# Reading an Antibody Interface on a Cyclophilin-like Bacterial Protein, One Mutation at a Time

The target is a bacterial cyclophilin-like domain-containing protein, and the sequence used here may be just one domain of it. The cyclophilin fold is best known from enzymes that help proteins fold by flipping the peptide bond before proline.

Target sequence: MSAACPAAAAEKLTITVTVAGKSFTIVLDDSVTTRALTARLPLELRMSDLNGNEKYAALGAPLPTRSERPGQIRAGDFMLFGDDCLVLFYETFPSAYSYTHLGRADDPEGLSQALGDGDVTVLFERKR

The binder is an antibody Fv, made of a heavy chain (VH) and a light chain (VL). Residues are numbered sequentially along each chain, not by an antibody scheme.

Starting binder, VH then VL: VH: QVQLQESGPGLVKPSQTLSLTCSFSGFSLSMIFYEVGWIRQPSGKGLEWLAHIEGSGSKYYNPSLKSRLTISKDTSKNQVSLKITSVTAADTAVYFCARNEDDYINYHDWGQGTLVTVSS VL: DIQMTQSTSSLSASVGDRVTITCRASQDIDNFLSWYQQKPGKAVKLLIYYANNLESGVPSRFSGSGSGTDYTLTISSLQQEDFATYFCLQEYSDPWTFGQGTKLEIK

The predicted pose of the binder on its target:
């Protein structure tokens, strides 16, 4: 029997999101898009609220895209609208819009509470 | 309050290109989240979806007509346009534009429609 | 393509009647369905979105119900101004497709 250890579980690509002094983890997809995003971190973004469902902010410079219609958004989903608009969802709802999927928060309820109403400042950082 | 207004040629000869424009008030194409679509209704018939464009610039077309359709937007003029090439009498219809900003709702606000007749 | 069928093309009713208009999808559309009202010379008006949500400003006599492939628009007590053509729209997948319409005539 080979003594070769199976490769460790695929290393998760993660980032830290800090909101109102509380930190949350987003587990990112492993993609050209998320690697490009990670290379730009840290980012401190003033995020606007849309429809009581999501916070969004434009990066000002494009990322690679692979837009698809998800059909249903889940609270904690982290997505890219168009080529430069980061979207952090805090409600579960059906959506007709197209997004590039970036990842998900591992504690969607805690993140939703911290995001609160209205505009909010969010710090995105690489995780050690 | 959002209002949409279609503008078109009224009369187009067969084989020509039909060009339509949708203009907006109370709404700006410089916003991030929206979709604007084109729908037509031949006389005495139902509605047919033609195309839409999202704020992202993503474009979607009815496959039965895709080779003849082009949707575009001009943010500086605050206009969305539709072109239909090689028109025939079957393209005679009232043409509507419609838009939505809400993730849940499609085509919340509609224009009044503009009649286009294809006739020699 | 998803076909939307409104089996009744024309319906006559009196003021005060309860009216139902049905729409059937050729496959499950997961409540991605809206209802519209069209009157001659007027802009099309959204009534119901995501199968059963009443749009702001639409009278409460309108309601939507259904799931899967079968959806219904109900007017609980028909008014004179409800004379119009009613369409469903599926937005589950491209191409988005309308039902052929049901013309509601007031006796």
């Amino acid at each position: 029997m080979s003594a070769a250890c199976p490769a460790a579980a695929a290393e998760k690509l993660t980032i830290t999101v800090t909101v109102a002094g509380k930190s949350f983890t987003i587990v990112l997809d492993d993609s050209v898009t998320t690697r490009a995003l990670t290379a730009r971190l840290p980012l401190e973004l003033r995020m606007s609220d849309l429809n009581g469902n999501e916070k969004y902010a434009a990066l000002g410079a494009p990322l690679p895209t692979r837009s698809e219609r998800p059909g249903q958004i889940r609270a904690g989903d982290f997505m890219l609208f168009g080529d430069d608009c980061l979207v952090l969802f805090y409600e579960t709802f059906p959506s007709a819009y197209s997004y590039t999927h970036l990842g998900r928060a591992d504690d969607p309820e805690g993140l939703s509470q911290a995001l609160g109403d209205g505009d909010v400042t969010v710090l995105f950082e690489r995780k050690r | 309050q959002v209002q949409l207004q279609e503008s078109g040629p009224g009369l187009v000869k067969p084989s020509q290109t039909l060009s339509l424009t949708c203009s907006f008030s109370g709404f700006s194409l410089s916003m991030i989240f929206y979709e604007v679509g084109w729908i037509r209704q031949p006389s005495g018939k139902g509605l047919e979806w033609l195309a839409h464009i999202e704020g992202s610039g993503s474009k979607y077309y009815n496959p039965s007509l895709k080779s003849r359709l082009t949707i575009s937007k001009d943010t500086s003029k605050n206009q969305v346009s539709l072109k239909i090439t090689s028109v025939t009498a079957a393209d005679t219809a009232v043409y509507f534009c419609a838009r939505n900003e809400d993730d849940y709702i499609n085509y919340h606000d509609w224009g009044q429609g503009t009649l286009v007749t294809v006739s020699s | 393509d998803i076909q939307m069928t409104q089996s009744t093309s024309s319906l006559s009713a009196s003021v005060g009647d309860r009216v139902t208009i049905t729409c059937r999808a050729s496959q499950d559309i997961d409540n991605f369905l809206s209802w519209y009202q069209q009157k001659p010379g007027k802009a099309v008006k959204l009534l119901i979105y995501y199968a059963n949500n009443l749009e702001s400003g639409v009278p409460s006599r309108f309601s939507g119900s259904g799931s899967g492939t079968d959806y219904t628009l109900t007017i609980s007590s028909l008014q004179q101004e409800d004379f119009a053509t009613y369409f469903c729209l599926q937005e589950y997948s491209d191409p988005w497709t309308f039902g052929q319409g049901t013309k509601l005539e007031i006796k």

The site on the target has two parts. One is a largely greasy patch on its strands, with Leu50, Tyr56, Phe81, Cys85 and Val87. The other is a set of loops, where Phe93, Pro94, Ala96, Tyr97 and Ser98 sit near the positively charged Arg69. In the starting model, VH Ile32 and Phe33 covered the patch. VH Glu54 and Tyr60 hydrogen-bonded to target Ser98, while VL Phe32 and Tyr50 rested on target Pro94.

The structures are computed, and every effect reported below rests on how a structure prediction model scored the interface, not on a measurement. Each round changed one or two residues of the incumbent, the best design so far, and only a variant that ranked above it took its place.

## Round 1: VL E91L

VL E91L was likely a setback, so the starting design remained the incumbent. Glu91 sits in CDR-L3, where it had no lasting contact with the target. The mutation swapped a charged side chain for a greasy one, but the model could not place the variant reliably, so no new contacts can be read. With nothing at this position before and nothing readable after, the contacts do not explain the result.

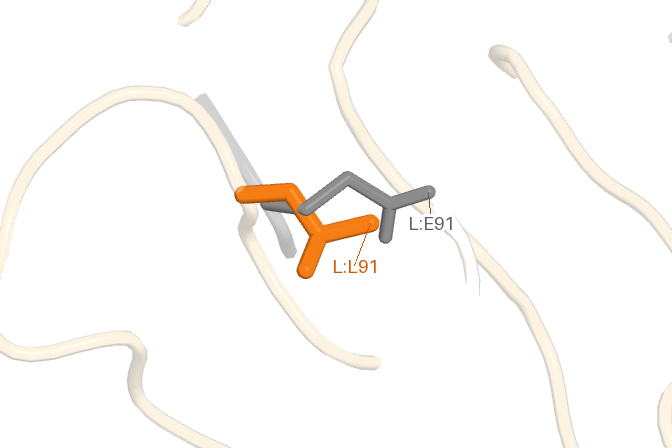
VL E91L, with the old side chain in gray and the new one in orange; target residues would be blue, but none is close enough to be drawn. In every panel, a dashed line is a polar contact in that particular model; a bond that most other predictions lack is treated as absent in the text.

## Round 2: VH S56D and VL F32V

Together, VH S56D and VL F32V in the binder were expected to lower affinity for the target, and neither was kept. Ser56, in CDR-H2, had sat against target Phe81. Phe32, in CDR-L1, had covered target Gly71 and Pro94. The variant's placement was too uncertain to show what replaced these contacts. Asp is bulkier than Ser and Val smaller than Phe, so either fit may have suffered, but the pair cannot be separated.

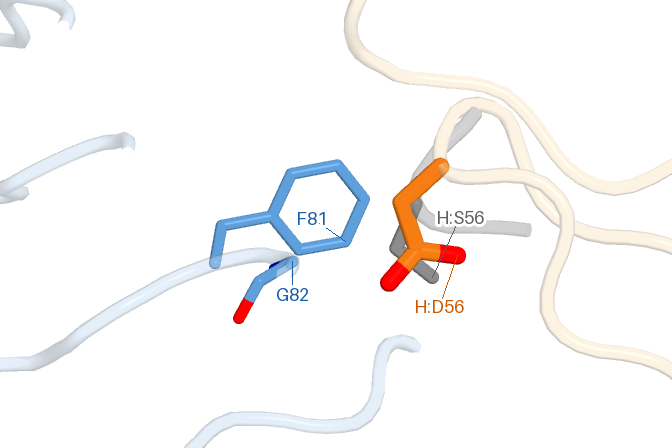
VH S56D beside target residues Phe81 and Gly82.

## Round 3: VH Y34V and VH E101Y

The predicted affinity of the variant carrying VH Y34V and VH E101Y, set against the incumbent, came out behind, and the incumbent stayed. Tyr34, in CDR-H1, had only grazed target Tyr97. Glu101, in CDR-H3, had reached the same residue through a backbone hydrogen bond. No dependable pose emerged for the variant. Val gives up the aromatic ring at position 34, which may have mattered, but the change at 101 could equally be to blame.

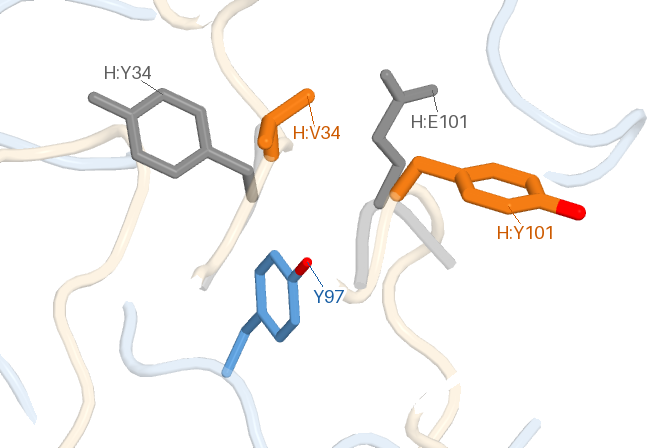
VH Y34V and VH E101Y near target Tyr97.

## Round 4: VH F33Y and VL F32H

The combination of VH F33Y and VL F32H was likely a setback and was dropped. Phe33, in CDR-H1, had been the broadest greasy contact in the model, touching target Leu50, Tyr56, Phe81, Cys85, Val87 and Tyr97. VL Phe32 had again covered Gly71 and Pro94. The model gave no trustworthy view of the new contacts. Both mutations put a more polar side chain where a greasy one had been, a plausible cost, though its split between them is unknown.

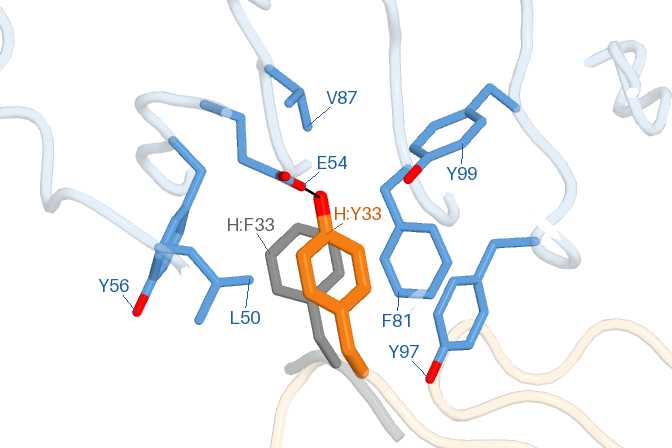
VH F33Y among target residues Leu50, Glu54, Tyr56, Phe81, Val87, Tyr97 and Tyr99.

## Round 5: VH S58D and VH I105P

Together, VH S58D and VH I105P in the binder were expected to raise affinity for the target, and the double mutant became the new incumbent. Neither original residue had a steady contact. In CDR-H2, Asp58 now lightly touched target Ser67 and Ser98. In CDR-H3, Pro105 lay against target Ser95 and Ala96. Elsewhere, VH Glu54 gained packing on target Tyr97, while VL Trp96 lost its contact with target Arg69. Pro105 made the fuller new contact, which may have helped, but the pair was never split.

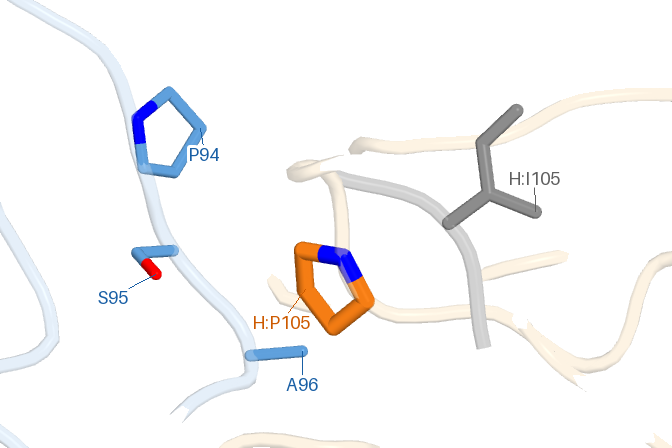
VH I105P near target residues Pro94, Ser95 and Ala96, with the old binder laid onto the new pose.

## Round 6: VH S56I

The predicted affinity of the VH S56I variant, set against the incumbent, came out far behind, and Ser56 stayed. This CDR-H2 position had packed on target Phe81. The variant could not be placed with confidence, so the loss cannot be traced contact by contact. A greasy residue facing an aromatic one might sound promising, but Ile is much larger than Ser. Asp, which was in the losing pair of Round 2, is larger too, so limited room is a reasonable inference.

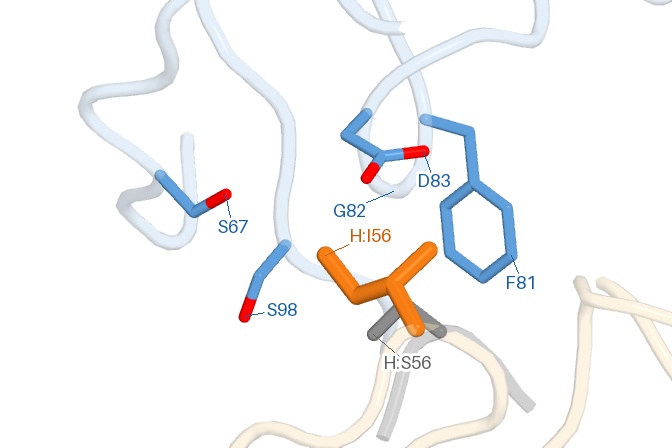
VH S56I near target residues Ser67, Phe81, Gly82, Asp83 and Ser98, with the variant laid onto the earlier design's pose.

## Round 7: VH F33H

VH F33H was likely a large setback, and Phe33 remained in CDR-H1. Before the change, its ring had rested on target Leu50, Tyr56, Phe81, Cys85, Val87 and Tyr97. Afterward, the model offered no reliable arrangement to compare. His keeps a ring but is more polar than Phe, which probably suits this mostly greasy patch poorly. The same reasoning fits Tyr in Round 4, though that mutation had a partner.

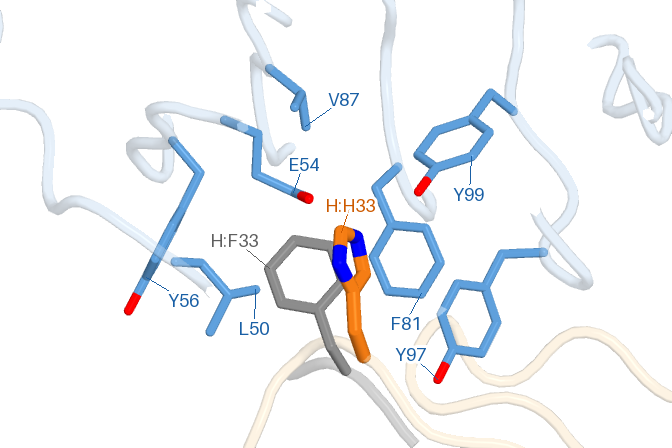
VH F33H among target residues Leu50, Glu54, Tyr56, Phe81, Val87, Tyr97 and Tyr99.

## Round 8: VL E91L

This was the mutation from Round 1, now on a binder carrying VH Asp58 and Pro105. VL E91L in the binder was expected to raise affinity for the target, and it became part of the incumbent. Neither Glu91 nor Leu91 held a steady contact from CDR-L3. The changes appeared elsewhere: VH Glu54 formed a salt bridge with target Arg69, and VL Trp96 packed on that same arginine. These gains fit the better ranking, but the contacts do not show how position 91 caused them, or why the background mattered.

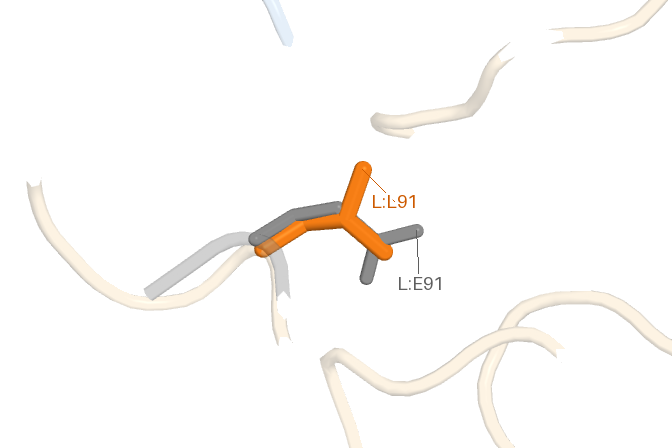
VL E91L, with no target residue close enough to be drawn.

## Round 9: VH P105V

The predicted affinity of the VH P105V variant, set against the incumbent, came out behind, so Pro105 stayed. This CDR-H3 proline had packed on target Ser95 and Ala96, whereas Val105 held no steady contact. VH Ile32 picked up target Cys85, evidently not enough to compensate. The original Ile105 had also lacked a steady contact, so being greasy is apparently not sufficient here, and proline's compact ring seems to fit better.

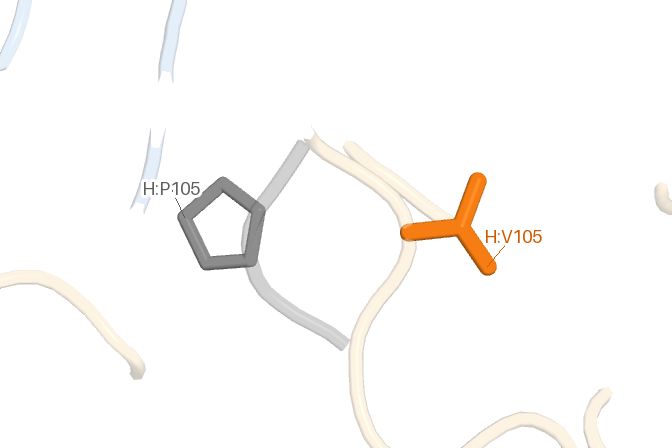
VH P105V with the old binder laid onto the new pose; no target residue is close enough to be drawn.

## Round 10: VH Y60W and VH N100M

The pairing of VH Y60W and VH N100M was likely a large setback, and both original residues were retained. Tyr60, in CDR-H2, had hydrogen-bonded to target Ser98. Asn100, in CDR-H3, had brushed target Ala96 and Tyr97. No convincing pose was available for the variant. Trp is bulkier than Tyr and lacks its hydroxyl, while Met lacks the polar amide of Asn. Either loss could have contributed, and this round cannot tell them apart.

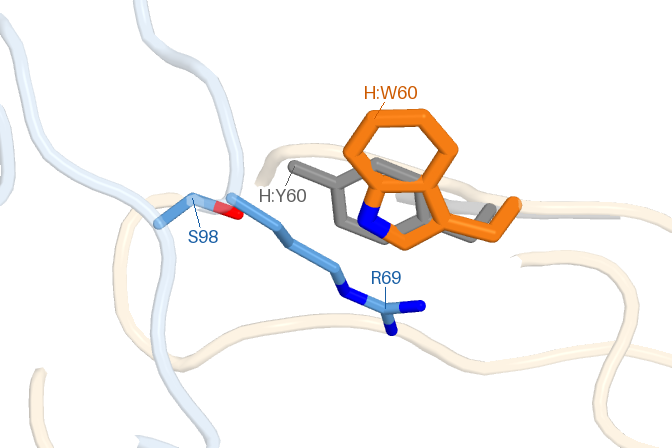
VH Y60W near target residues Arg69 and Ser98, with the variant laid onto the earlier design's pose.

## Round 11: VH E54S and VH Y104F

Together, VH E54S and VH Y104F in the binder were expected to lower affinity for the target substantially, and the incumbent held. Glu54, in CDR-H2, had formed a salt bridge with target Arg69, packed on Tyr97 and Ser98, and hydrogen-bonded to both the side chain and the backbone of Ser98. Tyr104, in CDR-H3, had packed on target Pro94. The variant's own contacts were unreadable. Ser is short and uncharged, so it cannot replace the salt bridge, but Y104F may share the blame.

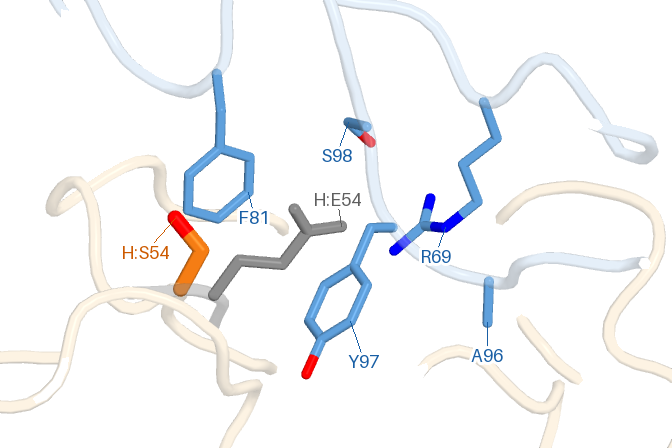
VH E54S near target residues Arg69, Phe81, Ala96, Tyr97 and Ser98.

## Round 12: VH Y60S

The predicted affinity of the VH Y60S variant, set against the incumbent, came out behind, and Tyr60 was kept. In CDR-H2, Tyr60 had hydrogen-bonded to target Ser98, and Ser60 made no steady contact at all. Ser still has a hydroxyl but is far smaller, so it probably falls short. This single mutation supports keeping Tyr at position 60 more directly than the pair in Round 10 did.

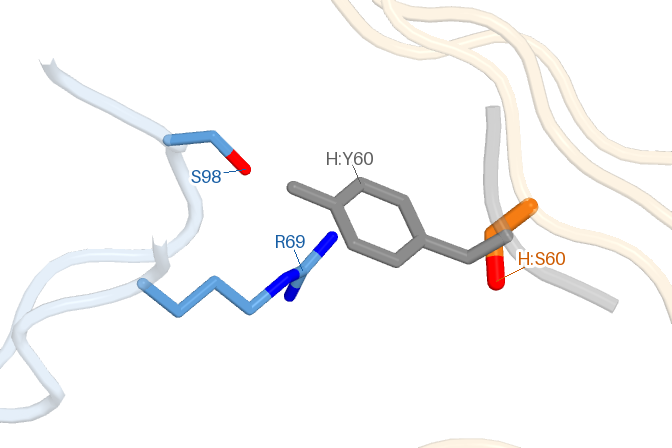
VH Y60S near target residues Arg69 and Ser98.

## Round 13: VL Y50R

VL Y50R was likely a large setback, and the incumbent was unchanged. Tyr50, in CDR-L2, had laid its aromatic ring against target Pro94. The model did not settle on a believable position for the variant, so Arg50's contacts remain unknown. Arg swaps that ring for a flexible, positively charged chain, probably a poor match for a nonpolar proline.

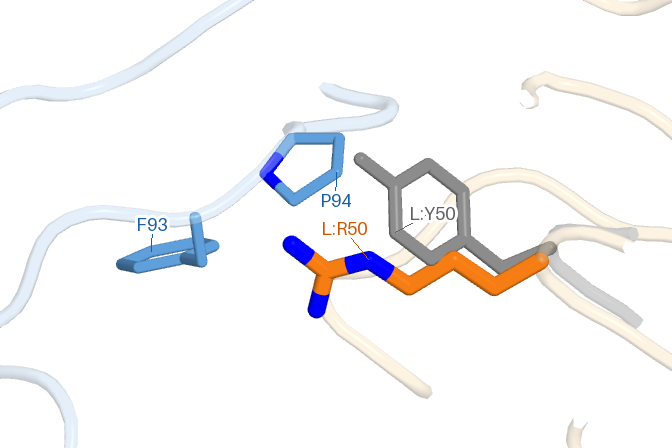
VL Y50R near target residues Phe93 and Pro94.

## Round 14: VH E35L

VH E35L in the binder was expected to raise affinity for the target by a large margin, and Leu35 joined the incumbent. Both Glu35 and Leu35, in CDR-H1, packed on target Tyr97. Around them, VH Phe33 gained target Val87, and VH Asn100 gained both packing and a hydrogen bond with Tyr97. The costs were VH Glu54's salt bridge with target Arg69 and VH Asp103's hydrogen bond to target Asn53. A likely reason for the net gain is that uncharged Leu suits an aromatic neighbor better than Glu does.

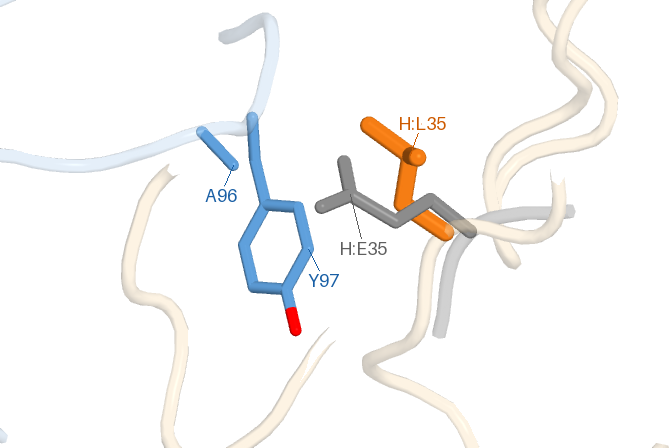
VH E35L near target residues Ala96 and Tyr97.

## Round 15: VH D102S and VH D103A

The predicted affinity of the variant with VH D102S and VH D103A, set against the incumbent, came out far behind, and both aspartates stayed. In CDR-H3, Asp102 had packed on target Asn51, and Asp103 had hydrogen-bonded to target Asn51 and Tyr97. Ser102 instead made a backbone hydrogen bond to Tyr97. Ala103 packed on target Phe93 and kept the backbone pairing with Ala96. VH Phe33 also lost Val87 and Tyr97. Removing Asp103 relieved its closeness to the like-charged target Glu54, yet the lost polar contacts probably weighed more. The two mutations were not tested apart.

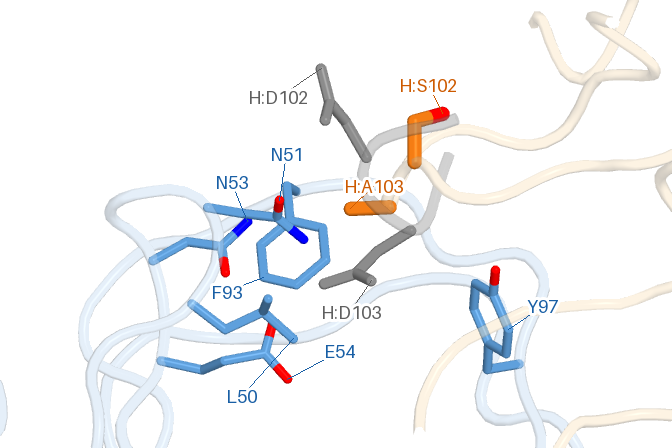
VH D102S and VH D103A near target residues Leu50, Asn51, Asn53, Glu54, Phe93 and Tyr97.

## Round 16: VH Y34F

VH Y34F was likely a wash, so the incumbent kept Tyr34. In CDR-H1, both Tyr34 and Phe34 only skimmed target Tyr97. VH Leu35 gained target Ala96 and VH Tyr104 gained Phe93, while VH Asp102 lost Asn51. The two residues differ only by a hydroxyl, which seems to matter little here.

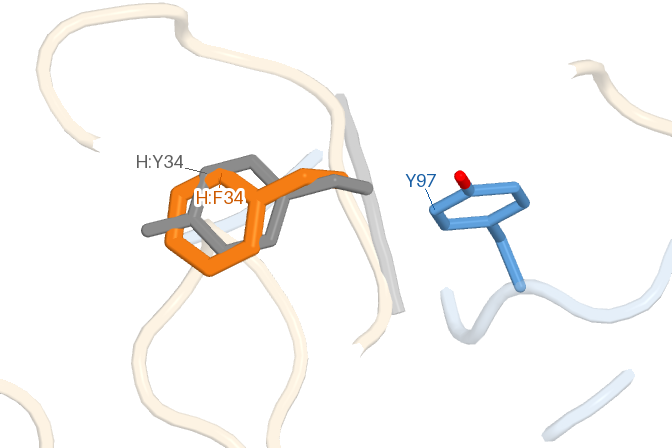
VH Y34F near target Tyr97.

## Round 17: VH M31F

VH M31F in the binder was expected to lower affinity for the target, and Met31 was kept. Met31, in CDR-H1, had no steady contact, whereas Phe31 packed on target Leu50 and Tyr56. Meanwhile, VH Ile32 lost Tyr56, and VH Asn100 lost both its hydrogen bond to Tyr97 and its packing there. The larger side chain may have won its own contacts at its neighbors' expense.

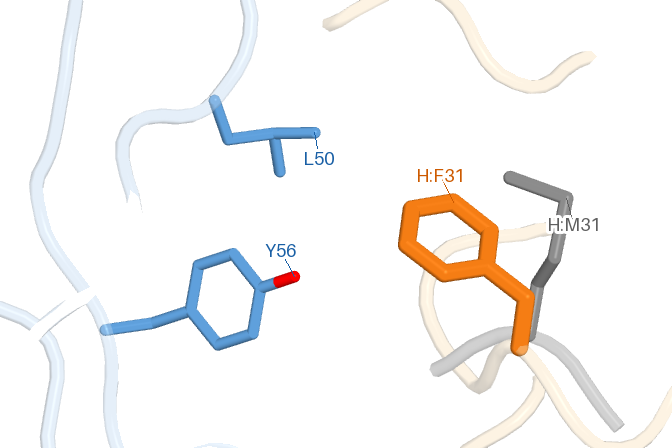
VH M31F near target residues Leu50 and Tyr56.

## The Design That Came Out on Top

The best-ranked design was the one set in Round 14, carrying VH E35L, S58D and I105P with VL E91L. It was predicted to be far better than the start, though whether it binds in reality is unknown.

Final binder, VH then VL: VH: QVQLQESGPGLVKPSQTLSLTCSFSGFSLSMIFYLVGWIRQPSGKGLEWLAHIEGSGDKYYNPSLKSRLTISKDTSKNQVSLKITSVTAADTAVYFCARNEDDYPNYHDWGQGTLVTVSS VL: DIQMTQSTSSLSASVGDRVTITCRASQDIDNFLSWYQQKPGKAVKLLIYYANNLESGVPSRFSGSGSGTDYTLTISSLQQEDFATYFCLQLYSDPWTFGQGTKLEIK

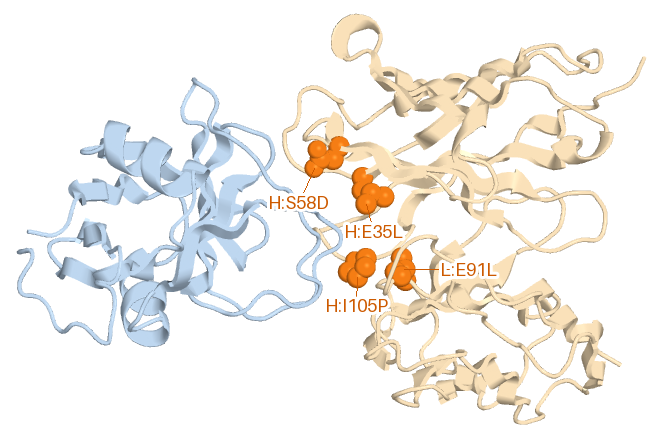
The whole final complex, with the target in pale blue, the binder in pale orange, and the side chains that differ from the start as orange spheres.

## What This Target Wants from a Binder

The predictions favor a greasy VH center. Phe33 should stay nonpolar and aromatic against the strand patch, since His did much worse alone and Tyr lost as part of a pair. Leu35 beside target Tyr97 brought a large predicted gain over Glu. Position 56 favors something as small as Ser, and filling position 31 with Phe did not pay.

Around that center, the predictions favor specific polar contacts. Tyr60 should keep its reach to target Ser98. Glu54, which also contacts Ser98, and the Asp102 and Asp103 pair look worth keeping, though each was tested only in company. Asn100 gained contacts with Tyr97 in the best design, but its one mutation was also paired.

At the loop around target Pro94, the favored side chains are compact or aromatic: Pro at VH 105, Tyr at VL 50 and, less certainly, Phe at VL 32. A positive charge at VL 50 is best avoided. VH 34 accepts Tyr or Phe about equally. Finally, VL E91L fared differently on two backgrounds, so a mutation that fails once may deserve another look after its surroundings change.